The binder covers a patch of a YchJ family protein from Dyadobacter where helices meet the strands near the end of the chain. It offers aromatic and aliphatic side chains, with several charged ones among them. The binder is a helical miniprotein of 66 residues.

Target: MGKKCYCGQLKPFSACCASYIRGELLAESPEILMRSRYSAYVTGAIEYLVQTTAPELQGALNIVEIQKWARENTWKMLEVLSAEGNEVEFKAHYRDRNGKLVVHHERSRFIYEAGRWFYQDGDFY

Starting binder: NLLKKILAQLASNPLGRAMMKYLEKMAKKDPKVKKEYEEFLKELEKQPKKSMKILVDFYRKIKKRQ

Folding the sequences together gives this model.
Amino acid sequence: MGKKCYCGQLKPFSACCASYIRGELLAESPEILMRSRYSAYVTGAIEYLVQTTAPELQGALNIVEIQKWARENTWKMLEVLSAEGNEVEFKAHYRDRNGKLVVHHERSRFIYEAGRWFYQDGDFY
Amino acid sequence: NLLKKILAQLASNPLGRAMMKYLEKMAKKDPKVKKEYEEFLKELEKQPKKSMKILVDFYRKIKKRQ
């Protein structure tokens, strides 16, 4: 990995999001969780996305379909706009399977349950 | 046209896409769910920014019946 994590932090992926994705550390905040989830999309670590989604929603997810979608995208950049309380607002920039540049703008909400943060839902812009 | 954009945005999110597939399947099987699905679509148009929350709430409601 380079000198910059996929999530935009100025340290290599191996010293940043990788520890969370490998389960060596639990994300301590919604921002850390959101950054590691973005890196999981980039690296194809889809089980991490399932495990960090609100437990009652995990059964909806299809790992194979998510992995295919993530692989078809060319991930460009994550821009965190704010991180306050249990919300994180961000823009994820990627090219989709048709080569179209997409900017996904979301204010995500997270819940803290049984000592862990989970993605719950968000507002889309 | 607005509804199409909202649904496309939800489908661009893997969780949103999966929940939509489930709800569409249930609406085909159950007339009560079909009626609720139609109301859900109207609610999406009323609150476009809240689309994911509205979807999650509806998914939880239908899933709980199972």

Every structure and binding effect here is a computed estimate, presumably sensible but never measured. Substitutions are always in the binder, and each mutant is compared with the baseline, meaning the best design so far.

## Mutant 1

In Leu15→Val + Ala18→Ser + Met19→Arg, the old leucine lies against target Thr53, Leu57, Leu61 and Tyr119, the alanine meets Ala60, and the methionine grazes Leu57 and Ala60. The model suggests that this combination severely compromises binding. No reliable pose emerges. Less hydrophobic bulk and more polarity plausibly suit this greasy patch poorly, though the three effects can't be separated.

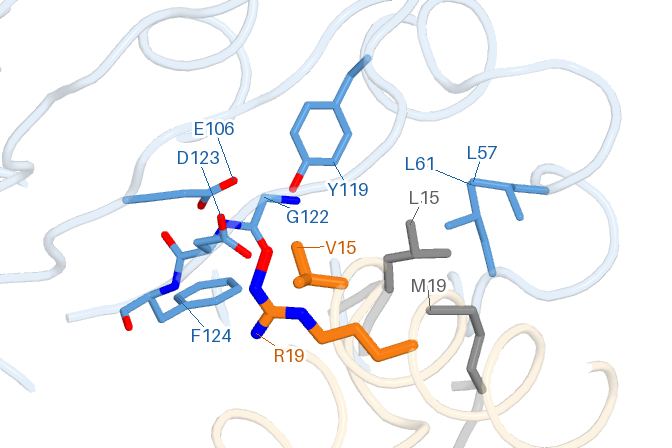
Leu15→Val and Met19→Arg near target Leu57, Leu61 and Tyr119, with old side chains gray, new ones orange and target residues blue. The close-ups each come from a single predicted structure, whose polar contacts are dashed; the text goes by what most predictions agree on, which may be fewer bonds.

## Mutant 2

Met52→Phe replaces a helix 4 residue resting on target Asp121 and Phe124. This mutant should bind more avidly and becomes the baseline. The ring keeps both partners and reaches target Tyr119, probably filling the space by the two aromatics better than a flexible methionine.

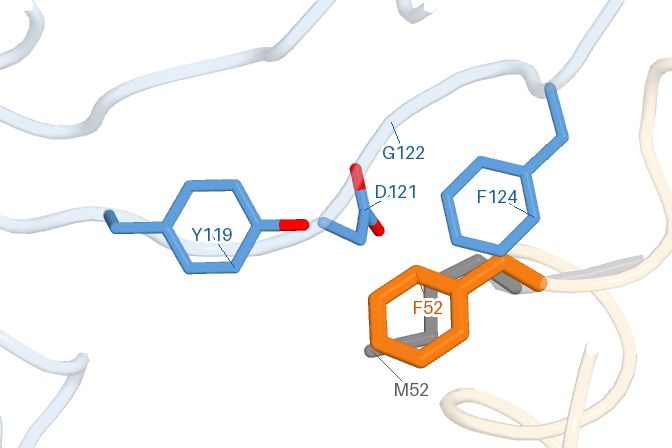
Met52→Phe with target Tyr119, Asp121 and Phe124.

## Mutant 3

With Gln9→Asn + Lys53→Met, the original glutamine touches target Phe124, and the lysine lies along Arg109 and Asp121. In silico, this looks like a downgrade. Asn9 hardly reaches Phe124, while Met53 keeps the lysine's contacts without its charge. Either shorter reach or lost attraction to Asp121 could be responsible.

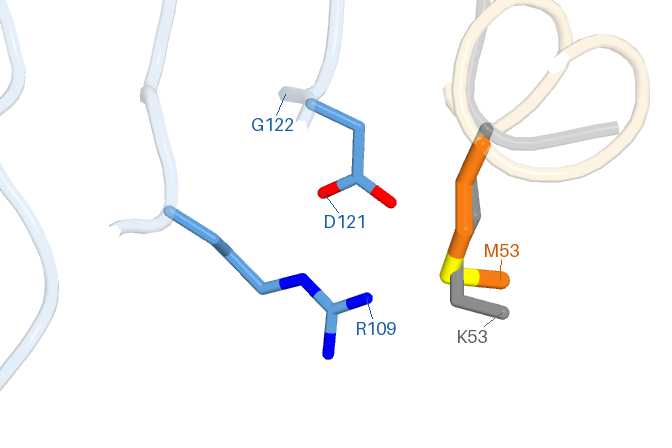
Lys53→Met with target Arg109 and Asp121.

## Mutant 4

Lys49→Val alters a loop residue that touches target Tyr125 and makes a backbone-to-backbone hydrogen bond with Phe124. Binding probably improves, so the valine stays. It retains both interactions and adds contact with target Asp123. Valine favors extended backbones, which may steady this strand-like pairing.

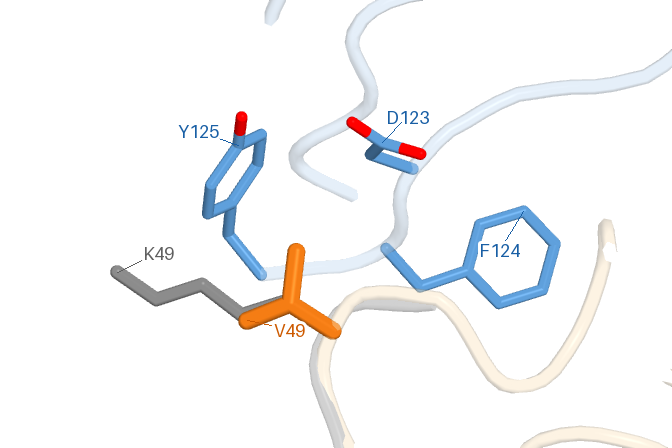
Lys49→Val with target Asp123, Phe124 and Tyr125.

## Mutant 5

Phe52→Gln + Lys53→Leu replaces the ring on target Tyr119, Asp121 and Phe124, along with the lysine on Arg109 and Asp121. Predicted affinity turns out lower. Gln52 hydrogen-bonds to target Tyr119 and the Gly122 backbone, while Leu53 only brushes its neighbors. The new bonds apparently don't repay the combined loss of aromatic packing and the lysine.

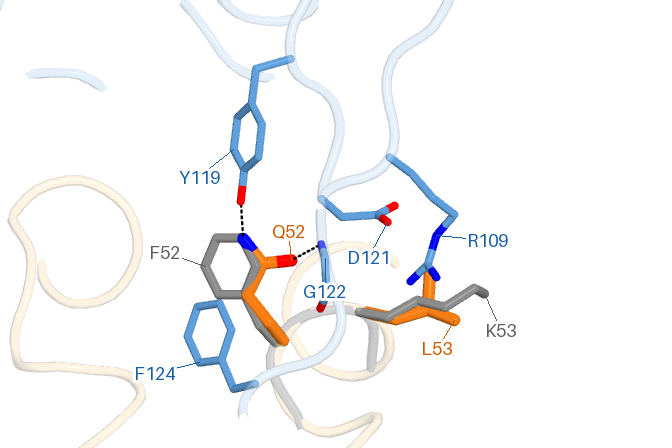
Phe52→Gln and Lys53→Leu with target Arg109, Tyr119, Asp121 and Phe124.

## Mutant 6

Val56→Pro changes a helix 4 residue touching target Leu57 and Asp121. In the model it appears neutral, and the baseline stands. Proline keeps the Leu57 contact, and binder Phe52 gains a backbone hydrogen bond to target Gly122. A compact nonpolar side chain may be enough here, despite proline's usual cost in a helix.

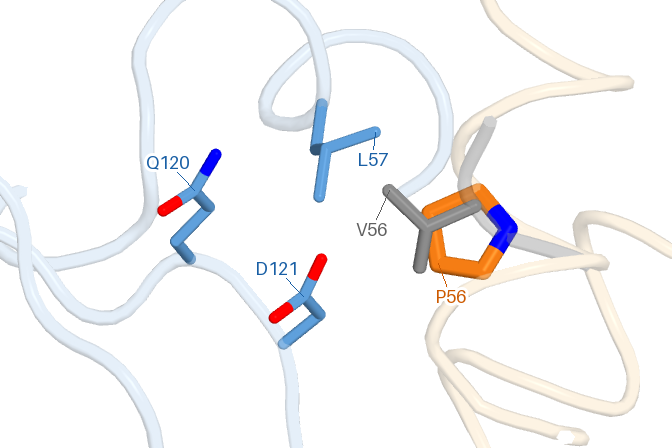
Val56→Pro with target Leu57 and Asp121.

## Mutant 7

Gln9→Asn + Val49→Ala + Lys53→Asp changes residues that touch, respectively, target Phe124, the stretch from Asp123 to Tyr125, and Arg109 and Asp121. This mutant should bind far less avidly than the baseline. The model can't place it with confidence. Trimming two side chains while putting an acid near target Asp121 may weaken the whole grip on this strand.

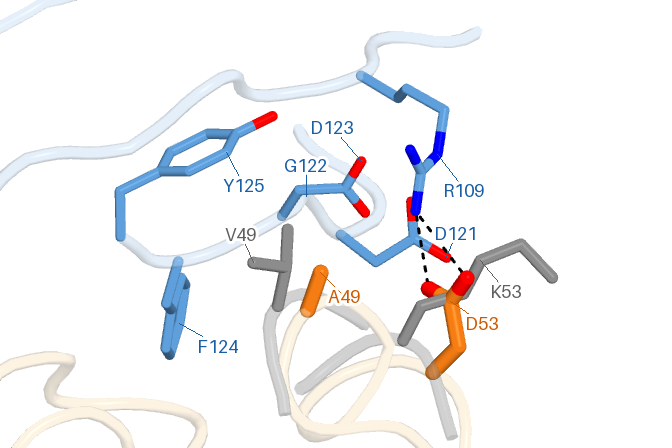
Val49→Ala and Lys53→Asp with target Arg109, Asp121, Asp123 and Tyr125.

## Mutant 8

Val56→His again replaces the valine against target Leu57 and Asp121. Computationally, it looks like a step down. Histidine hydrogen-bonds to target Glu56 and Asp121, but binder Ser12 and Asn13 lose target Trp69, and binder Lys53 loses Asp121. The larger ring may reseat the binder at a cost its polar bonds don't cover.

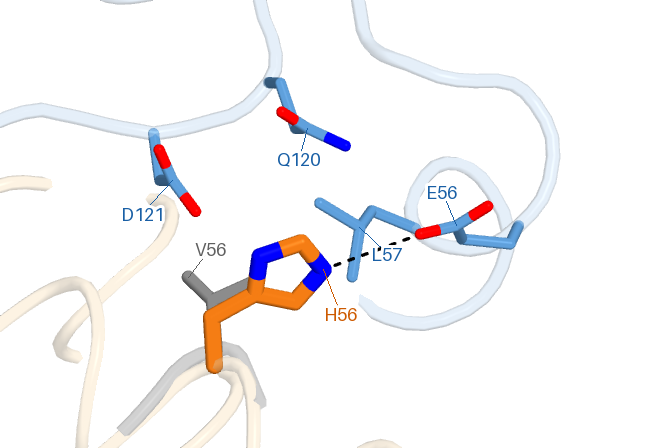
Val56→His with target Glu56, Leu57, Gln120 and Asp121.

## Mutant 9

For Leu15→Phe + Lys53→Glu, the baseline has the leucine on target Leu61 and the lysine on Arg109 and Asp121. Binding probably deteriorates sharply. The binder shifts, putting Phe15 among target Tyr41, Trp69, Trp75, Tyr94 and His104, while Glu53 just skims Arg97. An oversized ring, repulsion from target Asp121, or both could dislodge the original pose.

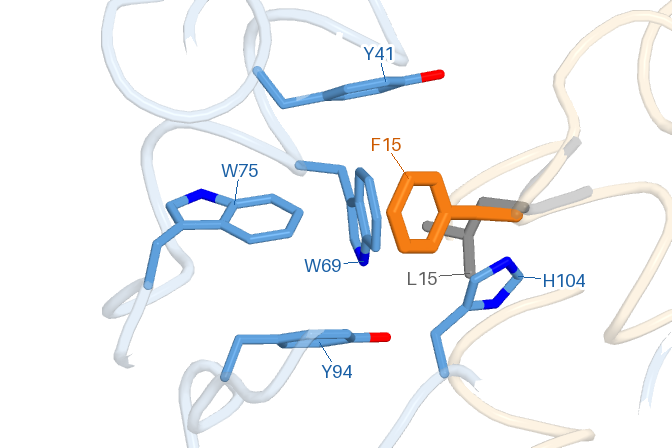
Leu15→Phe with target Tyr41, Trp69, Trp75, Tyr94 and His104, the old binder overlaid on the new pose.

## Mutant 10

Ala18→Glu swaps a residue that only grazes target Ala60 in the baseline. Computed affinity is essentially unchanged, and alanine stays. The glutamate reaches target Asn62, suggesting a rim position with room for a charged side chain.

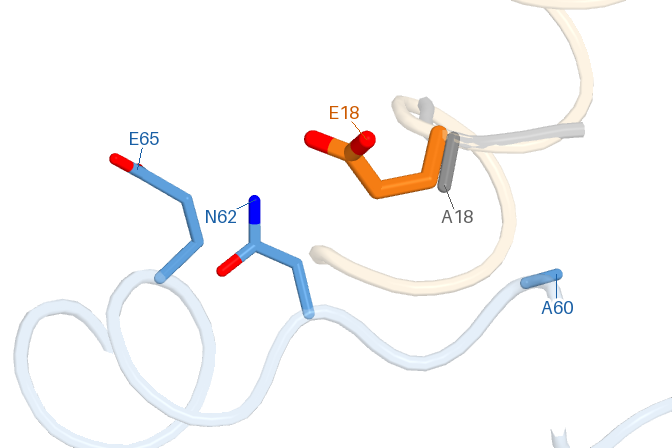
Ala18→Glu with target Ala60, Asn62 and Glu65.

## Mutant 11

Pro14→Arg replaces the proline starting helix 2, which sits on target Ile66 and Trp69. The prediction is that this compromises binding. Arginine keeps both partners, but binder Ser12 and Asn13 lose Trp69. Proline's rigidity may help hold the preceding turn in shape.

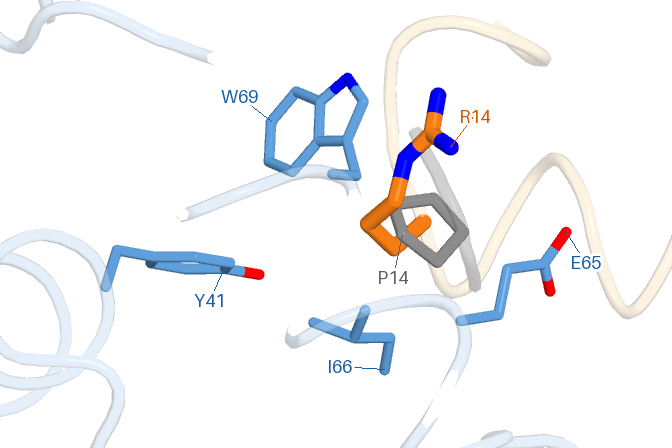
Pro14→Arg with target Tyr41, Ile66 and Trp69.

## Mutant 12

In Ser12→Arg + Tyr22→Phe, the serine makes a backbone hydrogen bond to target Trp69, and the tyrosine has no lasting target contact. The pair should bind more avidly and is carried forward. Arg12 keeps the bond and extends onto target Val102, while Phe22 stays off the interface. The extra packing could help, but so could an effect of Phe22 within the binder.

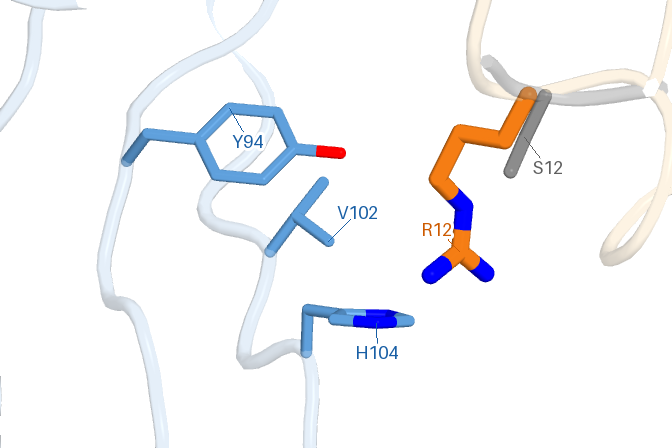
Ser12→Arg with target Tyr94, Val102 and His104.

## Mutant 13

Met19→Leu changes a residue in glancing contact with target Leu57 and Ala60. In silico it looks like a wash and isn't adopted. Leucine just brushes Ala60, consistent with one hydrophobic residue standing in for another at the periphery.

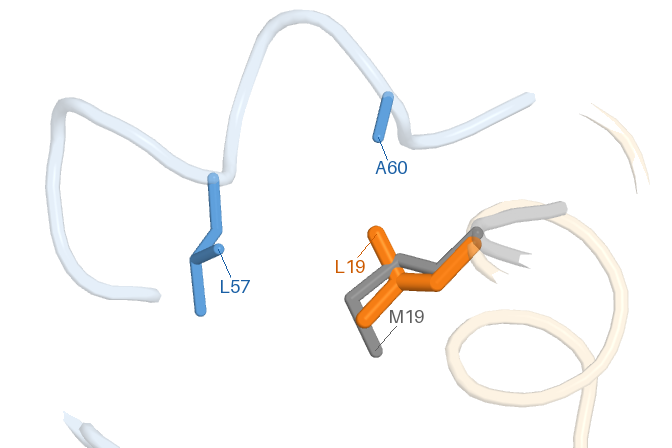
Met19→Leu with target Leu57 and Ala60.

## Mutant 14

Arg17→Lys replaces a side chain that skims target Glu65 and Trp69. Binding probably stays about the same, as does the baseline. Lysine makes no persistent target contact, so the arginine's light touch seems to matter little.

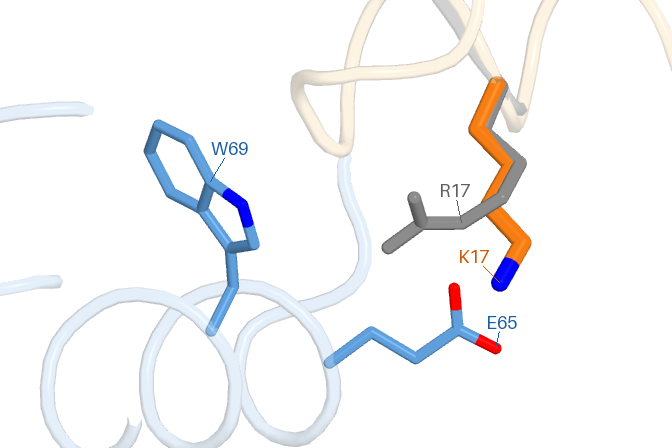
Arg17→Lys with target Glu65 and Trp69.

## Mutant 15

Gly16→Ala + Arg17→Lys + Met19→Leu combines the previous two substitutions, both at marginal contacts, with one at a glycine that has no steady target partner. Predicted affinity comes out higher, and all three join the baseline. None makes a firm contact itself. However, binder Asn13 now hydrogen-bonds to target Tyr119 and touches Phe124, and binder Pro14 meets Tyr41, while some Trp69 and Glu65 contacts disappear.

Because the other two look neutral alone, Ala16 is the likeliest contributor, perhaps by stiffening helix 2. It is never tried by itself, so a joint effect remains possible.

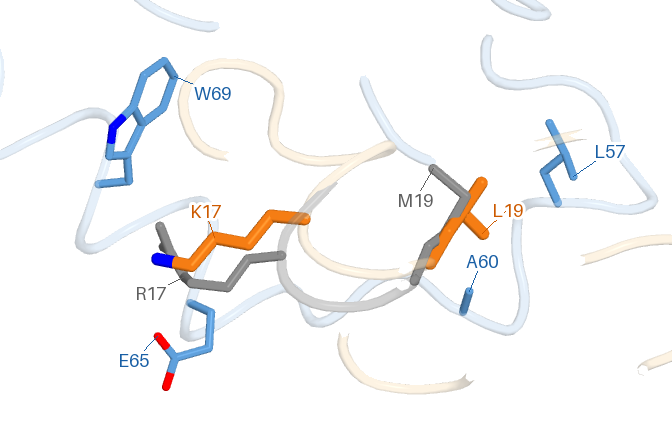
Arg17→Lys and Met19→Leu with target Leu57, Ala60, Glu65 and Trp69.

## Mutant 16

With Asn13→Lys + Leu15→Gln + Val56→Met, the old asparagine engages target Tyr119 and Phe124, the leucine touches Thr53, Leu57, Leu61 and Tyr119, and the valine meets Leu57. The model indicates weakened binding. Lys13 gains a salt bridge to target Glu106 but loses the Tyr119 hydrogen bond, and Gln15 leaves Thr53 and Leu57. Met56 adds target Asp121, while binder Tyr59 and Arg60 lose Ala60 and Gln120, respectively. Disturbed packing plausibly outweighs the new charge pair.

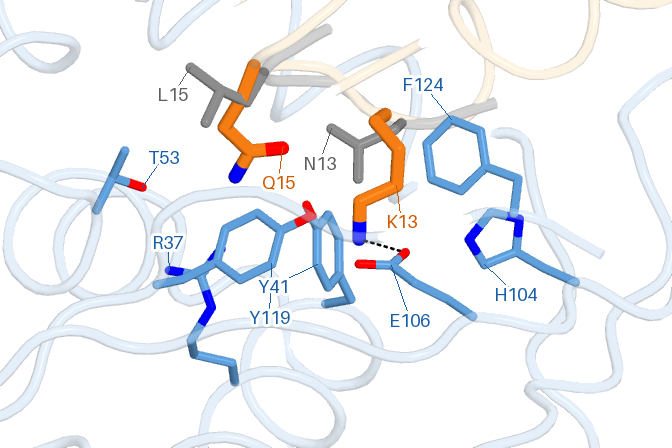
Asn13→Lys and Leu15→Gln with target Thr53, Glu106, Tyr119 and Phe124.

## Mutant 17

Arg12→Met replaces the arginine lying on target Val102. This mutant should bind about as avidly as the baseline, which stands. Methionine only grazes target Trp69, Tyr94 and Val102, so neither the charge nor close Val102 packing appears essential.

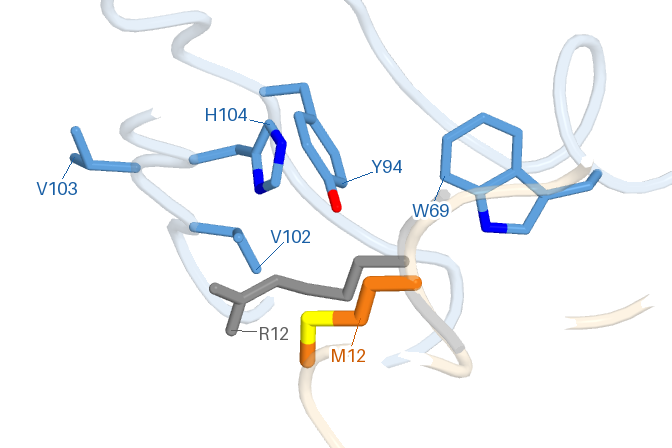
Arg12→Met with target Trp69, Tyr94 and Val102.

## The final design

The overall best is mutant 15, carrying Ser12→Arg + Gly16→Ala + Arg17→Lys + Met19→Leu + Tyr22→Phe + Lys49→Val + Met52→Phe. It is predicted to bind far better than the starting binder, with a confidently modelled interface.

Final binder: NLLKKILAQLARNPLAKALMKFLEKMAKKDPKVKKEYEEFLKELEKQPVKSFKILVDFYRKIKKRQ

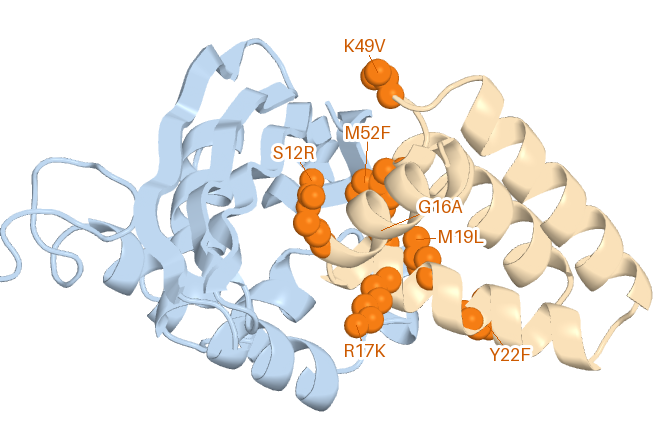
The final complex, with the target pale blue, the binder pale orange and side chains that differ from the start as orange spheres.

## What this target wants

Along the target's last strand, the predictions favor an aromatic ring at binder position 52, against Tyr119 and Phe124, and valine at 49, where the backbones pair. Binder Gln9, Leu10 and Asn13 also surround target Phe124. On the helical side, they favor binder Pro14 on target Tyr41, Ile66 and Trp69, binder Leu15 in the patch around Leu57 and Leu61, and a compact nonpolar residue at binder position 56. Binder Tyr59 and Arg60 add packing and a salt bridge to target Glu56, though neither is varied.

Binder positions 12, 17, 18 and 19 each tolerate an alternative, and alanine at 16 may help indirectly. Every mutant replacing binder Leu15 or Lys53 fares worse in the predictions, always alongside other substitutions, so keeping both is prudent rather than proven. The modelled results argue against bulk at binder position 56, acids at 53, and trading well-fitted hydrophobic packing for extra hydrogen bonds or salt bridges.